The surface of the target that this binder covers is largely greasy: an exposed strand near the start of the chain, the faces of neighboring helices and a nearby loop, with acidic and basic side chains around them. The target is an SCP domain-containing protein from Cochliobolus heterostrophus, and the sequence shown may be only one domain of it. The binder is a nanobody (VHH), numbered here sequentially along the chain. Structures and binding effects alike are computed, not measured, and may be mistaken.

Target sequence: MEMKTLTHKRQLELNAMDTVTASKGVMIHKLNPGTFGQVLAPGDTTNFEHVFVGGWLCEKPETPGLDGVCQRESDGWDYRGQTGHAEILMSKDFSEIGCAHSTGIWCCDLA

Starting binder sequence: EVQLVESGGGLVQAGGSLRLSCVASGIGSDMFLSAWYRQPPGNERDWVATIIVFFILYADSVKGRFTVSRDNAKNTLYLQMNSLEPEDTATYYCWDFRSEIWGQGTLVTVSS

Predicted complex (target, then binder):
């Protein structure tokens, strides 16, 4: 799998923060101007990489390059047959990302 | 037990380059070196760059100047720092997200 670089953008971070604060502890999407993709998952501030990998990427554990990481990182996640978060993160249409956390929810906005 | 050891820091002139290394070792460890952070003197620890599986993320302040990479065979995380500025002066730490431990840090001082 080719390495994918995502550049942090403050506007996307601000959009993500607005989403998690407006949701008031419920995972509800809100696409502010400049955001073209959005992923949400529960998690605390100390486990972002576990949310990124286990909560989102491991929806599609067969993806080349994950190399068995999901054998452990999927523990505790219930995907309910969804793959949309992994698809958004892997989309070649996006090169920018901004993430925020509030009230037990991580959100990343992409463009 | 897991240990992370950063190296490669030092004194460098503005505009210069340094390459930092972080070596992970430990018996039976479940390792995933994932990130670099830095702590400027008298300030809080700031995120610099993350490499997770096949994704690379950079803080805005270092994009285009810093490059993170990882050698899984050597359990080593690298940070190539180019076009260094005095504002890059900090102690640089690596992070292993699975064991949730920090390295001891390596000091980078960029003189004007």
């Amino acid at each position: 799998m080719e390495m994918k670089t995502l550049t942090h953008k403050r506007q996307l971070e601000l959009n993500a923060m607005d989403t998690v604060t407006a949701s008031k502890g419920v995972m509800i999407h809100k696409l502010n101007p400049g955001t073209f993709g959005q992923v949400l998952a529960p998690g605390d501030t100390t486990n972002f990489e576990h949310v990124f990998v286990g909560g989102w990427l491991c929806e599609k554990p067969e993806t080349p390059g994950l190399d068995g990481v999901c054998q452990r990182e999927s523990d505790g996640w219930d995907y309910r047959g969804q793959t949309g978060h992994a698809e958004i993160l892997m989309s070649k249409d996006f090169s920018e990302i901004g993430c925020a956390h509030s009230t037990g929810i991580w959100c990343c906005d992409l463009a | 037990e897991v240990q992370l050891v950063e190296s490669g820091g030092g004194l460098v002139q503005a505009g210069g380059s340094l390459r930092l290394s972080c070596v992970a070792s430990g018996i039976g460890s479940d390792m995933f070196l994932s990130a670099w952070y830095r702590q400027p003197p008298g300030n809080e620890r700031d995120w610099v760059a993350t490499i997770i599986v096949f994704f690379i993320l950079y803080a805005d302040s270092v994009k285009g100047r810093f490059t993170v990479s990882r050698d899984n065979a050597k359990n080593t995380l690298y940070l190539q720092m180019n076009s260094l500025e005095p504002e890059d002066t900090a102690t640089y730490y690596c992070w292993d997200f699975r064991s949730e431990i920090w390295g001891q840090g390596t000091l980078v001082t960029v003189s004007s």

In the starting model, the second binding loop (CDR2) does most of the work. The binder's Phe55 lies among the target's Lys4, Leu6, Phe52, Leu57, Leu89 and Met90, and its neighbor Phe54 covers the target's Met1, Met3, Thr63, Gly65, Leu66 and Met90. The backbones of the binder's Phe54, Ile56 and Tyr58 hydrogen-bond with the target's strand at Lys4, Leu6 and His8. CDR1 and CDR3 reach the more charged side, where the binder's Asp30 pairs with the target's Arg72 and the binder's Arg98 with the target's Glu73. Each round below applies one or two substitutions to the running best, which at first is this starting design.

The first round combines Phe55 to Trp with Arg98 to Val. Phe55 fills the greasy site just described, and Arg98, in CDR3, forms the salt bridge with the target's Glu73. Phe55 to Trp plus Arg98 to Val vs. the running best (predicted binding): a large advantage to the running best. The model finds no reliable placement for the variant, so its new contacts cannot be read. Loss of the positive charge opposite Glu73 may contribute, as may the larger ring at 55, but the pair does not separate them. The starting design stays.

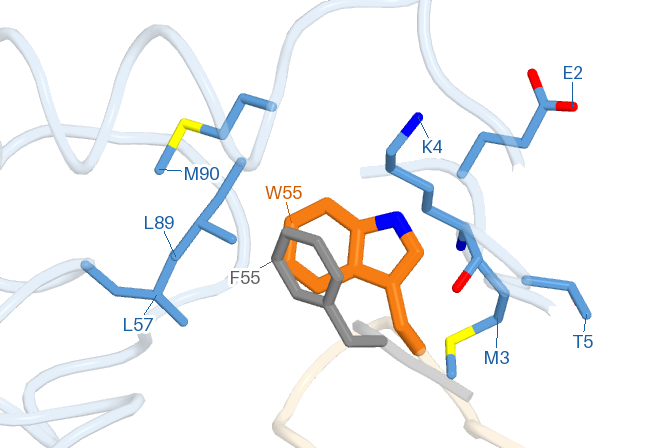
Close-up of Phe55 to Trp laid onto the earlier design's pose, with the old side chain gray, the new one orange and the target's Glu2, Met3, Lys4, Thr5, Leu57, Leu89 and Met90 blue. The close-ups each come from a single predicted structure, whose polar contacts are dashed; a bond that most other predictions lack is treated as absent in the text.

The next round pairs Val53 to Leu with Phe54 to Gly, both in CDR2. Val53 touches the target's Leu66, while Phe54 spreads over the methionines and loop residues listed above. Next to the running best, the Val53 to Leu, Phe54 to Gly variant is predicted to bind the target far worse. Again no dependable pose emerges. A plausible reason is that glycine has no side chain to replace the broad hydrophobic cover of Phe54, though the share of Val53 to Leu is unknown. Neither substitution is kept.

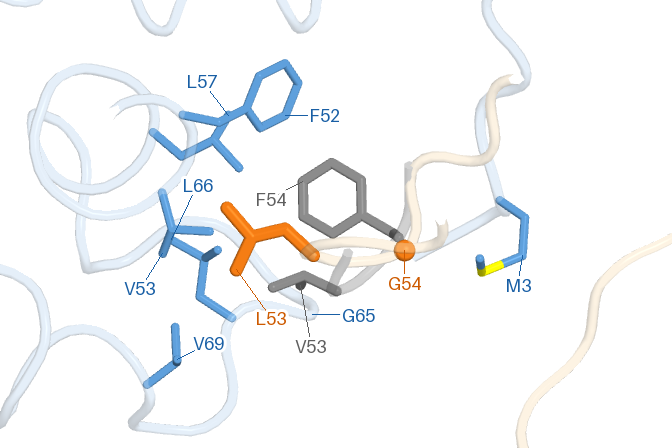
Phe54 to Gly and Val53 to Leu, laid onto the earlier design's pose, beside the target's Met3, Phe52, Val53, Leu57, Gly65, Leu66 and Val69.

Now Leu57 to Ile, in CDR2, is joined with Glu100 to Lys, in CDR3. Leu57 packs against the target's Ile97; Glu100 has only marginal contact with the target's His50. Consider the two together. Relative to the running best, the predicted affinity of this binder for the target is raised. Ile57 now meets the target's Leu6 as well as Ile97, and Lys100 forms a salt bridge with the target's Glu49. The binder's Ser34 gives up its hydrogen bond to that same glutamate. Swapping a negative for a positive charge near Glu49 is a likely source of the gain, but Ile57 may share in it. Both substitutions are carried forward.

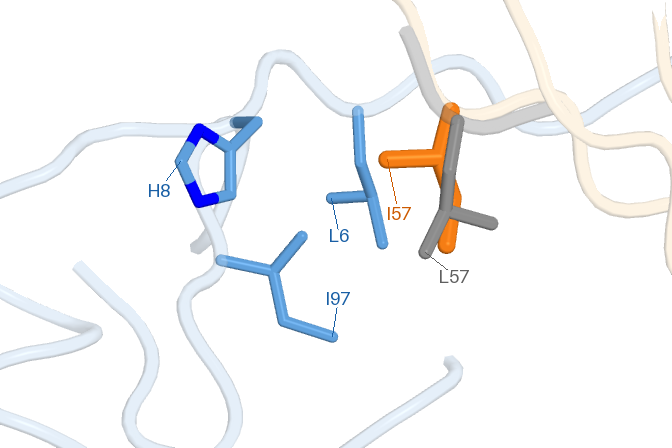
Leu57 to Ile beside the target's Leu6, His8 and Ile97.

Leu33 to Tyr changes a CDR1 residue whose side chain rests on the target's Glu49. The Leu33 to Tyr change seems to help, as far as the prediction goes. Tyr33 keeps the contact with Glu49, adds one with the target's Val53 and makes a hydrogen bond to the target's Glu73. An aromatic ring with a polar hydroxyl probably suits this mixed setting, where a greasy residue sits beside acidic ones, better than a purely aliphatic side chain. Tyr33 joins the running best.

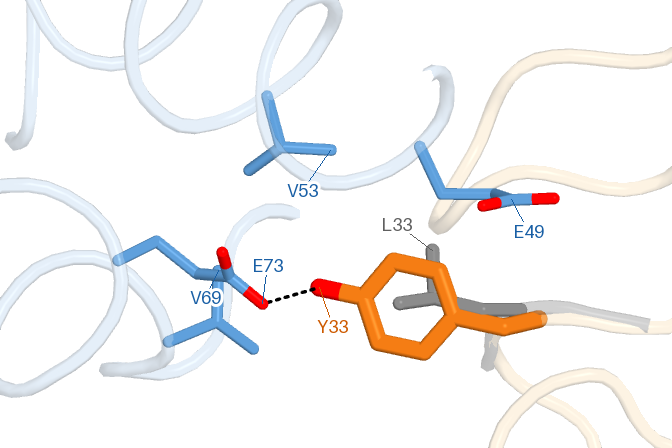
Leu33 to Tyr beside the target's Glu49, Val53, Val69 and Glu73.

Ile52 to Asn alters the CDR2 residue that packs between the target's Phe48 and Phe52. The Ile52 to Asn substitution greatly reduces predicted affinity for the target. Asn52 still touches Phe52 but no longer Phe48. The likely reason is polarity: an amide gains little from two aromatic rings and pays for leaving water. The running best keeps Ile52.

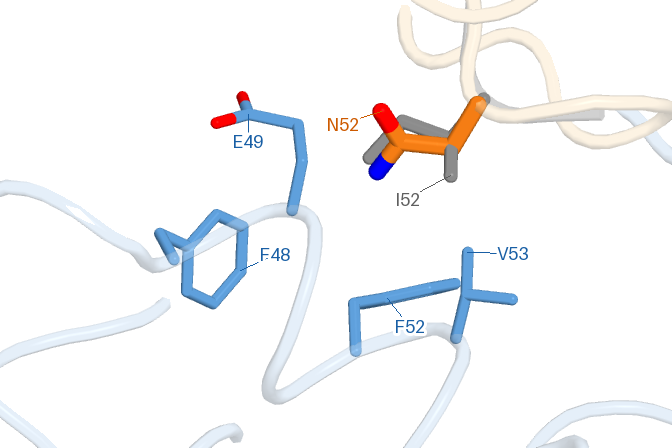
Ile52 to Asn beside the target's Phe48, Glu49, Phe52 and Val53.

Ile51 to Val comes together with Phe55 to Lys. In the running best, Ile51 is only loosely in contact with the target's Met3, while Phe55 still occupies its full greasy site. Grafting Ile51 to Val and Phe55 to Lys onto the running best is predicted to loosen its grip on the target severely. The model gives no trustworthy placement. A charged lysine among the target's leucines and Phe52, and near the like-charged Lys4, is the more obvious suspect, but the round does not isolate it. Both changes are dropped.

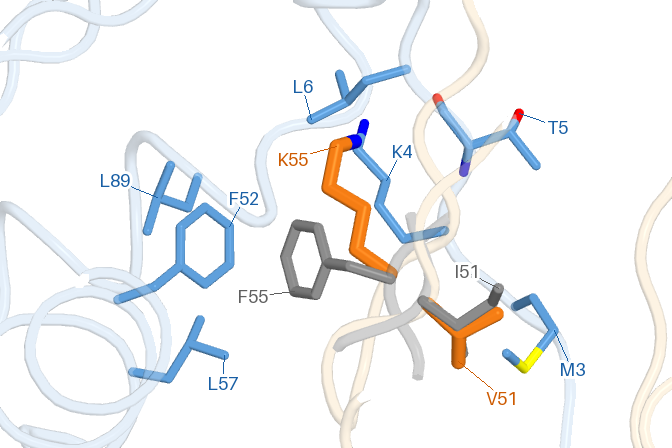
Phe55 to Lys and Ile51 to Val, laid onto the earlier design's pose, beside the target's Met3, Lys4, Thr5, Leu6, Phe52, Leu57 and Leu89.

Ile56 to Pro touches a residue with two roles: its side chain packs on the target's Met3, and its backbone hydrogen-bonds with the backbones of the target's Lys4 and Leu6. Ile56 to Pro vs. the running best (predicted binding): a large advantage to the running best. The variant has no reliable pose. Proline lacks the backbone N-H of other residues and is more rigid, so it probably disrupts this strand-like pairing. Ile56 remains.

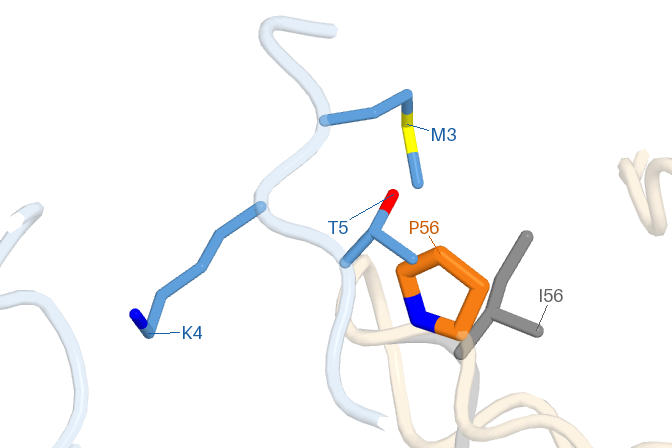
Ile56 to Pro beside the target's Met3, Lys4 and Thr5.

At the same position, Ile56 to Leu exchanges one aliphatic side chain for another of equal size and different branching. The starting contacts are those just given. Next to the running best, the Ile56 to Leu variant is predicted to bind the target better. Leu56 repeats every contact of Ile56. Elsewhere the binder's Ile51 regains the target's Met3 and the side chain of Lys100 hydrogen-bonds to the backbone of the target's Thr46, while the binder's Val53 and Ile57 lose the target's Val69 and Ile97. These mixed shifts do not clearly explain the gain. Leu56 is carried forward.

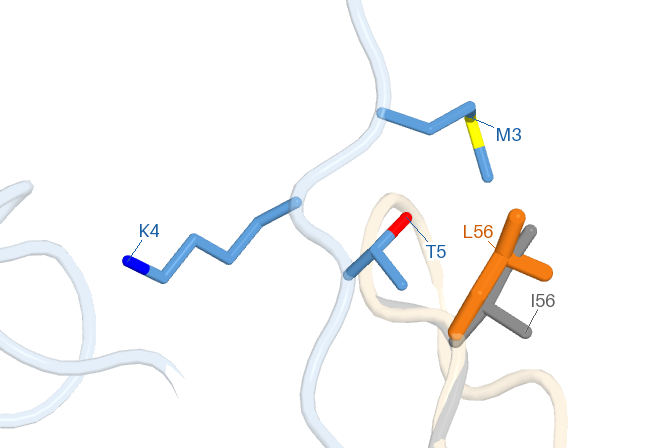
Ile56 to Leu beside the target's Met3, Lys4 and Thr5.

Phe55 to Lys returns, this time with Leu56 to Ile, which restores the earlier residue at 56. Phe55 holds its six greasy-site contacts, and Leu56 its packing on Met3 and its backbone bonds to the target's strand. Consider this pair. Relative to the running best, the predicted affinity of this binder for the target is strongly lowered. No confident placement comes out of the model. As before, a buried positive charge at 55 is a reasonable explanation, with the contribution of Ile56 unresolved. The running best is unchanged.

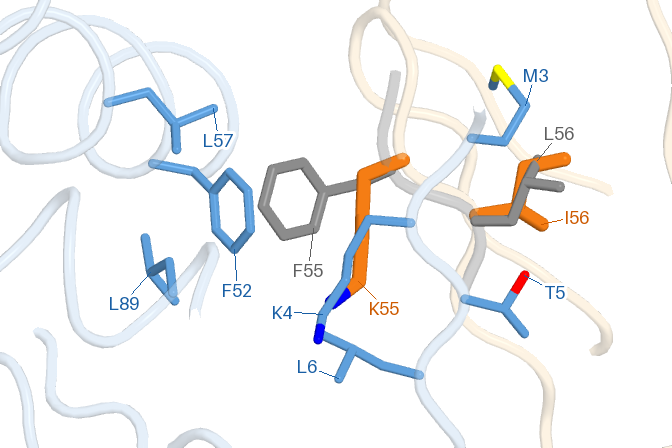
Phe55 to Lys and Leu56 to Ile, laid onto the earlier design's pose, beside the target's Met3, Lys4, Thr5, Leu6, Phe52, Leu57 and Leu89.

Phe55 to Tyr is combined with Leu56 to Lys, starting from the same contacts. The paired change seems to hurt, by a plain margin in the prediction. Tyr55 keeps most of the packing, though not that on the target's Met90, and its side chain hydrogen-bonds to the backbone of the target's Leu89 and Met90. Lys56 keeps the contacts of Leu56, and Lys100 recovers its salt bridge with the target's Glu49. The contacts therefore do not account for the loss; the added polarity at either position may carry a cost they do not show. Neither substitution is retained.

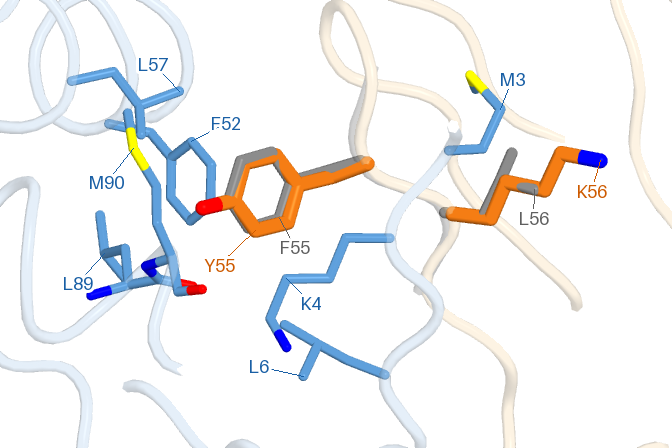
Phe55 to Tyr and Leu56 to Lys beside the target's Met3, Lys4, Leu6, Phe52, Leu57, Leu89 and Met90.

Phe55 to Glu places a negative charge, on its own, where the aromatic ring sits. The Phe55 to Glu substitution greatly reduces predicted affinity for the target. Glu55 touches only the target's Lys4 and Phe52, losing Leu6, Leu57, Leu89 and Met90. The probable reason is that a charged side chain is poorly matched to so hydrophobic a site, and the nearby Lys4 does not make up for it. Phe55 stays.

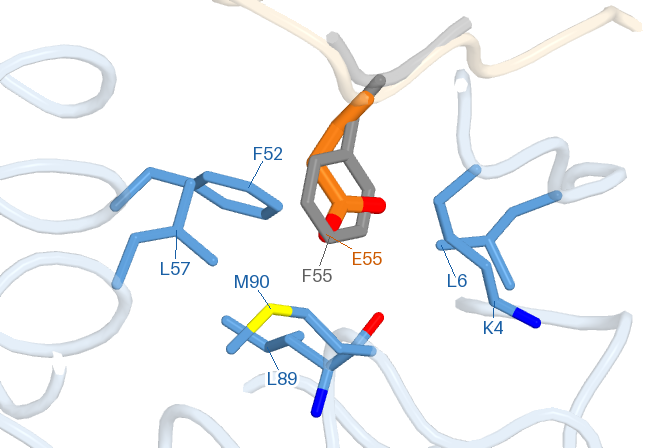
Phe55 to Glu beside the target's Lys4, Leu6, Phe52, Leu57, Leu89 and Met90.

Ile57 to Tyr enlarges the CDR2 residue that now packs on the target's Leu6. Grafting Ile57 to Tyr onto the running best is predicted to loosen its grip on the target severely. Tyr57 keeps Leu6 and gains the target's Phe52, but the binder's Ile52 loses that same phenylalanine, and the binder's Asp60 loses the target's Thr7 and Lys9. The larger ring likely displaces its neighbors. Ile57 remains in the running best.

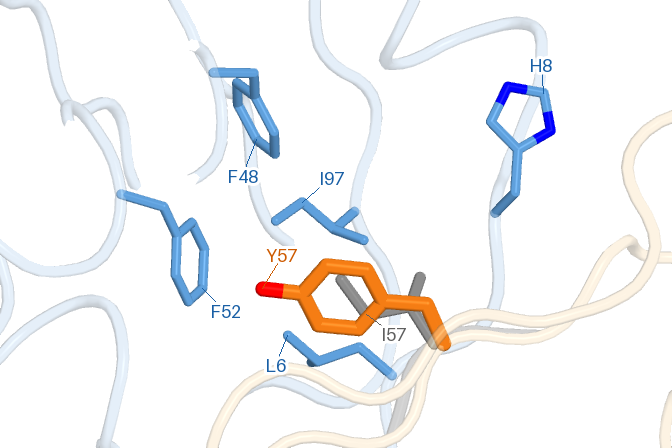
Ile57 to Tyr beside the target's Leu6, His8, Phe48, Phe52 and Ile97.

Phe54 to Ile is tried with Tyr58 to Asp. Phe54 covers the target's Met1, Met3, Lys4, Thr63, Gly65, Leu66 and Met90; Tyr58 packs on the target's Thr5 and pairs through its backbone with Leu6 and His8. Phe54 to Ile plus Tyr58 to Asp vs. the running best (predicted binding): a plain advantage to the running best. Ile54 keeps its backbone bond to Lys4 but packs only on Gly65, Leu66 and Met90. Asp58 keeps its backbone bonds and adds a hydrogen bond to the target's Thr7, while losing Thr5. The smaller side chain at 54 probably leaves some surface uncovered, though Asp58 may also contribute. Both are set aside.

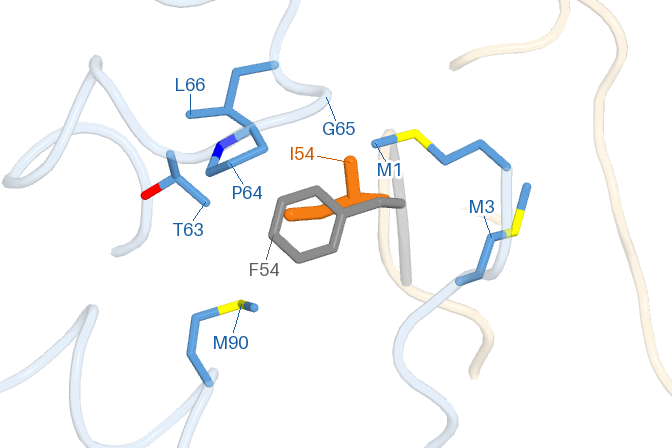
Phe54 to Ile beside the target's Met1, Met3, Thr63, Pro64, Gly65, Leu66 and Met90.

Phe55 to Leu is joined with Phe97 to Lys, the latter in CDR3, where Phe97 packs on the target's Glu49. Next to the running best, the Phe55 to Leu, Phe97 to Lys variant is predicted to bind the target far worse. Leu55 reaches only the target's Lys4, Phe52 and Leu57. Lys97 forms a salt bridge with Glu49, and its side chain hydrogen-bonds to the backbone of the target's Thr46, but Lys100 loses its own bond there. One inference is that a new charge pair at the edge does not repay a poorly filled greasy site, though the pair leaves the split uncertain. The running best holds.

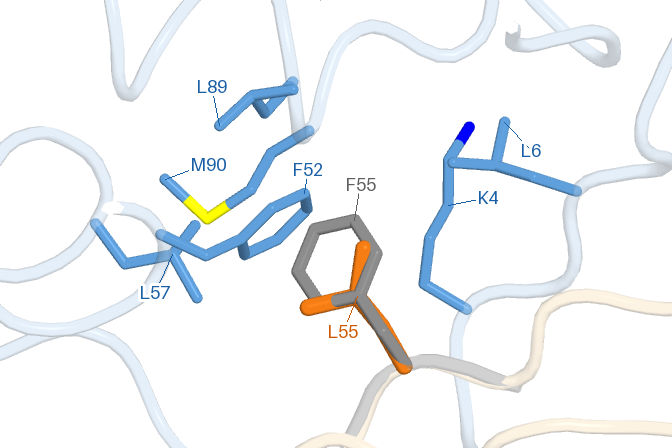
Phe55 to Leu beside the target's Lys4, Leu6, Phe52, Leu57, Leu89 and Met90.

Phe55 to Leu appears again, with Leu56 to Gln as its partner. The old residues make the same contacts as before. Consider this combination. Relative to the running best, the predicted affinity of this binder for the target is lowered, plainly but not drastically. Leu55 keeps only the target's Lys4 and Phe52. Gln56 preserves the contacts of Leu56 and adds a hydrogen bond to the target's Thr5. The smaller, non-aromatic side chain at 55 is a likely cause, with Gln56 not excluded. Neither change is adopted.

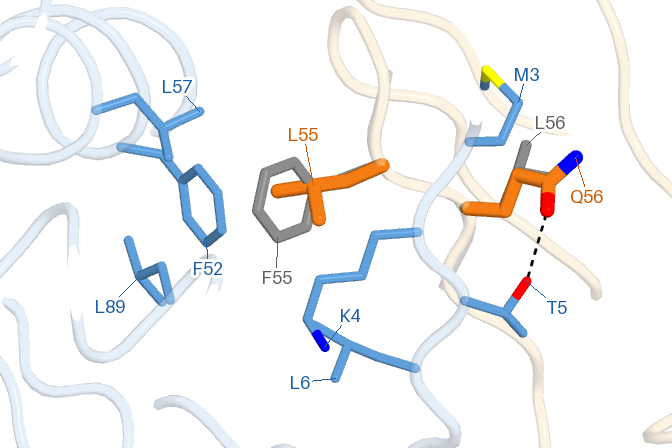
Phe55 to Leu and Leu56 to Gln beside the target's Met3, Lys4, Thr5, Leu6, Phe52, Leu57 and Leu89.

Phe55 to Trp is now made alone, in the improved background. The Phe55 to Trp change seems to hurt, and the predicted loss is large. Trp55 touches all six target residues that Phe55 touches. Around it, the binder's Ile52 loses the target's Phe48 and the binder's Phe54 loses the target's Met90. The bulk of the double ring may strain the fit, but the contacts alone hardly explain so large an effect. Phe55 is kept.

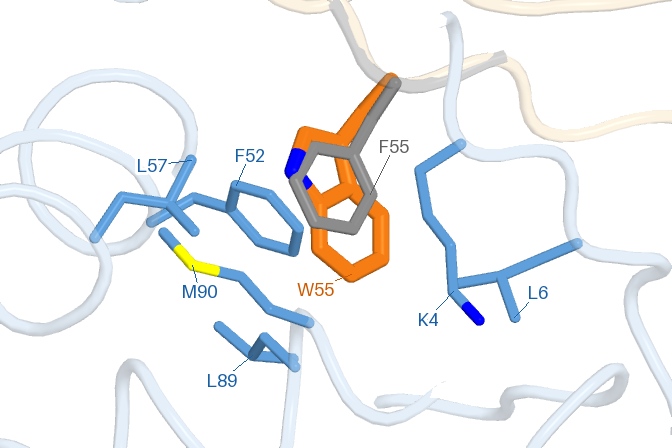
Phe55 to Trp beside the target's Lys4, Leu6, Phe52, Leu57, Leu89 and Met90.

Phe97 to Tyr adds a hydroxyl to the CDR3 ring that packs on the target's Glu49. The Phe97 to Tyr substitution is predicted to be nearly neutral with respect to affinity for the target. Tyr97 still packs on Glu49, and Lys100 forms a salt bridge with that same residue. The main contact survives, which fits the small effect. With no clear gain, Phe97 stays.

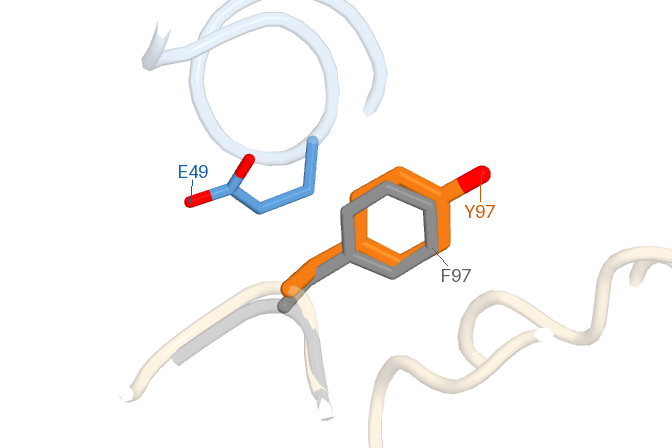
Phe97 to Tyr beside the target's Glu49.

Phe97 to Ile removes the aromatic ring from the same position and its contact with Glu49. Grafting Phe97 to Ile onto the running best is predicted to leave its grip on the target about unchanged. Ile97 of the binder still packs on Glu49, although Lys100 loses its bond to the backbone of the target's Thr46. Position 97 apparently asks little of its side chain beyond this modest contact. The running best again stands.

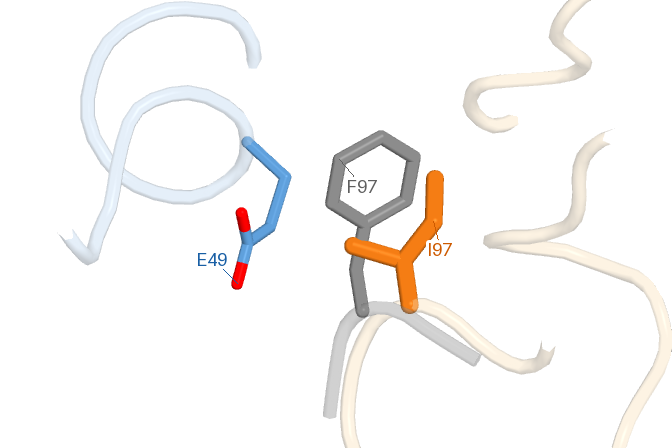
Phe97 to Ile beside the target's Glu49.

The best design overall is therefore the one that carries Leu33 to Tyr, Ile56 to Leu, Leu57 to Ile and Glu100 to Lys. It is predicted to bind far better than the starting design, and its modelled interface is confident.

Final binder sequence: EVQLVESGGGLVQAGGSLRLSCVASGIGSDMFYSAWYRQPPGNERDWVATIIVFFLIYADSVKGRFTVSRDNAKNTLYLQMNSLEPEDTATYYCWDFRSKIWGQGTLVTVSS

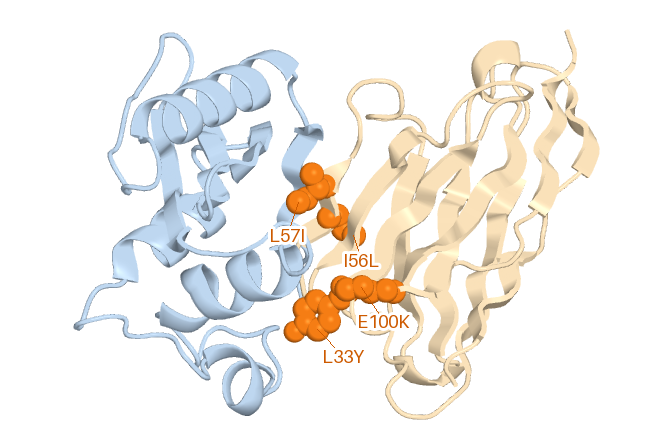
The whole final complex, with the target pale blue, the binder pale orange and the side chains that differ from the start shown as orange spheres.

What this target wants, on these predictions, is a hydrophobic CDR2 laid along its strand and into the greasy surface beside it. Position 55 is the most closely tested. The predictions favor Phe there: Trp and Glu each cost much on their own, and Lys, Tyr and Leu appear only in losing pairs, so their separate costs are less certain. Position 54 also favors a broad aromatic side chain, since Gly and Ile both sit in losing pairs, again with some doubt. Position 52 favors an aliphatic residue against the target's two phenylalanines, and Asn is best avoided.

At position 56 the predictions prefer Leu to Ile and speak strongly against Pro, in keeping with the backbone pairing there; Lys and Gln are doubtful, having been tried only with changes at 55. Position 57 accepts Ile, which arrived together with Lys100, but not the larger Tyr.

On the charged side, the predictions favor Tyr at position 33, which combines packing with a hydrogen bond to the target's Glu73. They also support Lys at position 100, near the target's Glu49, although its benefit is not separated from that of Ile57. Position 97 is tolerant, with Phe, Tyr and Ile nearly equivalent, so it offers little to gain from these swaps. The binder's Arg98 ends close to the target's Arg72, a possible repulsion that remains unresolved, because its only replacement came with a change at 55. The general advice is to keep charge and excess bulk out of the greasy center, protect the backbone pairing, and place positive or hydrogen-bonding groups toward the target's glutamates.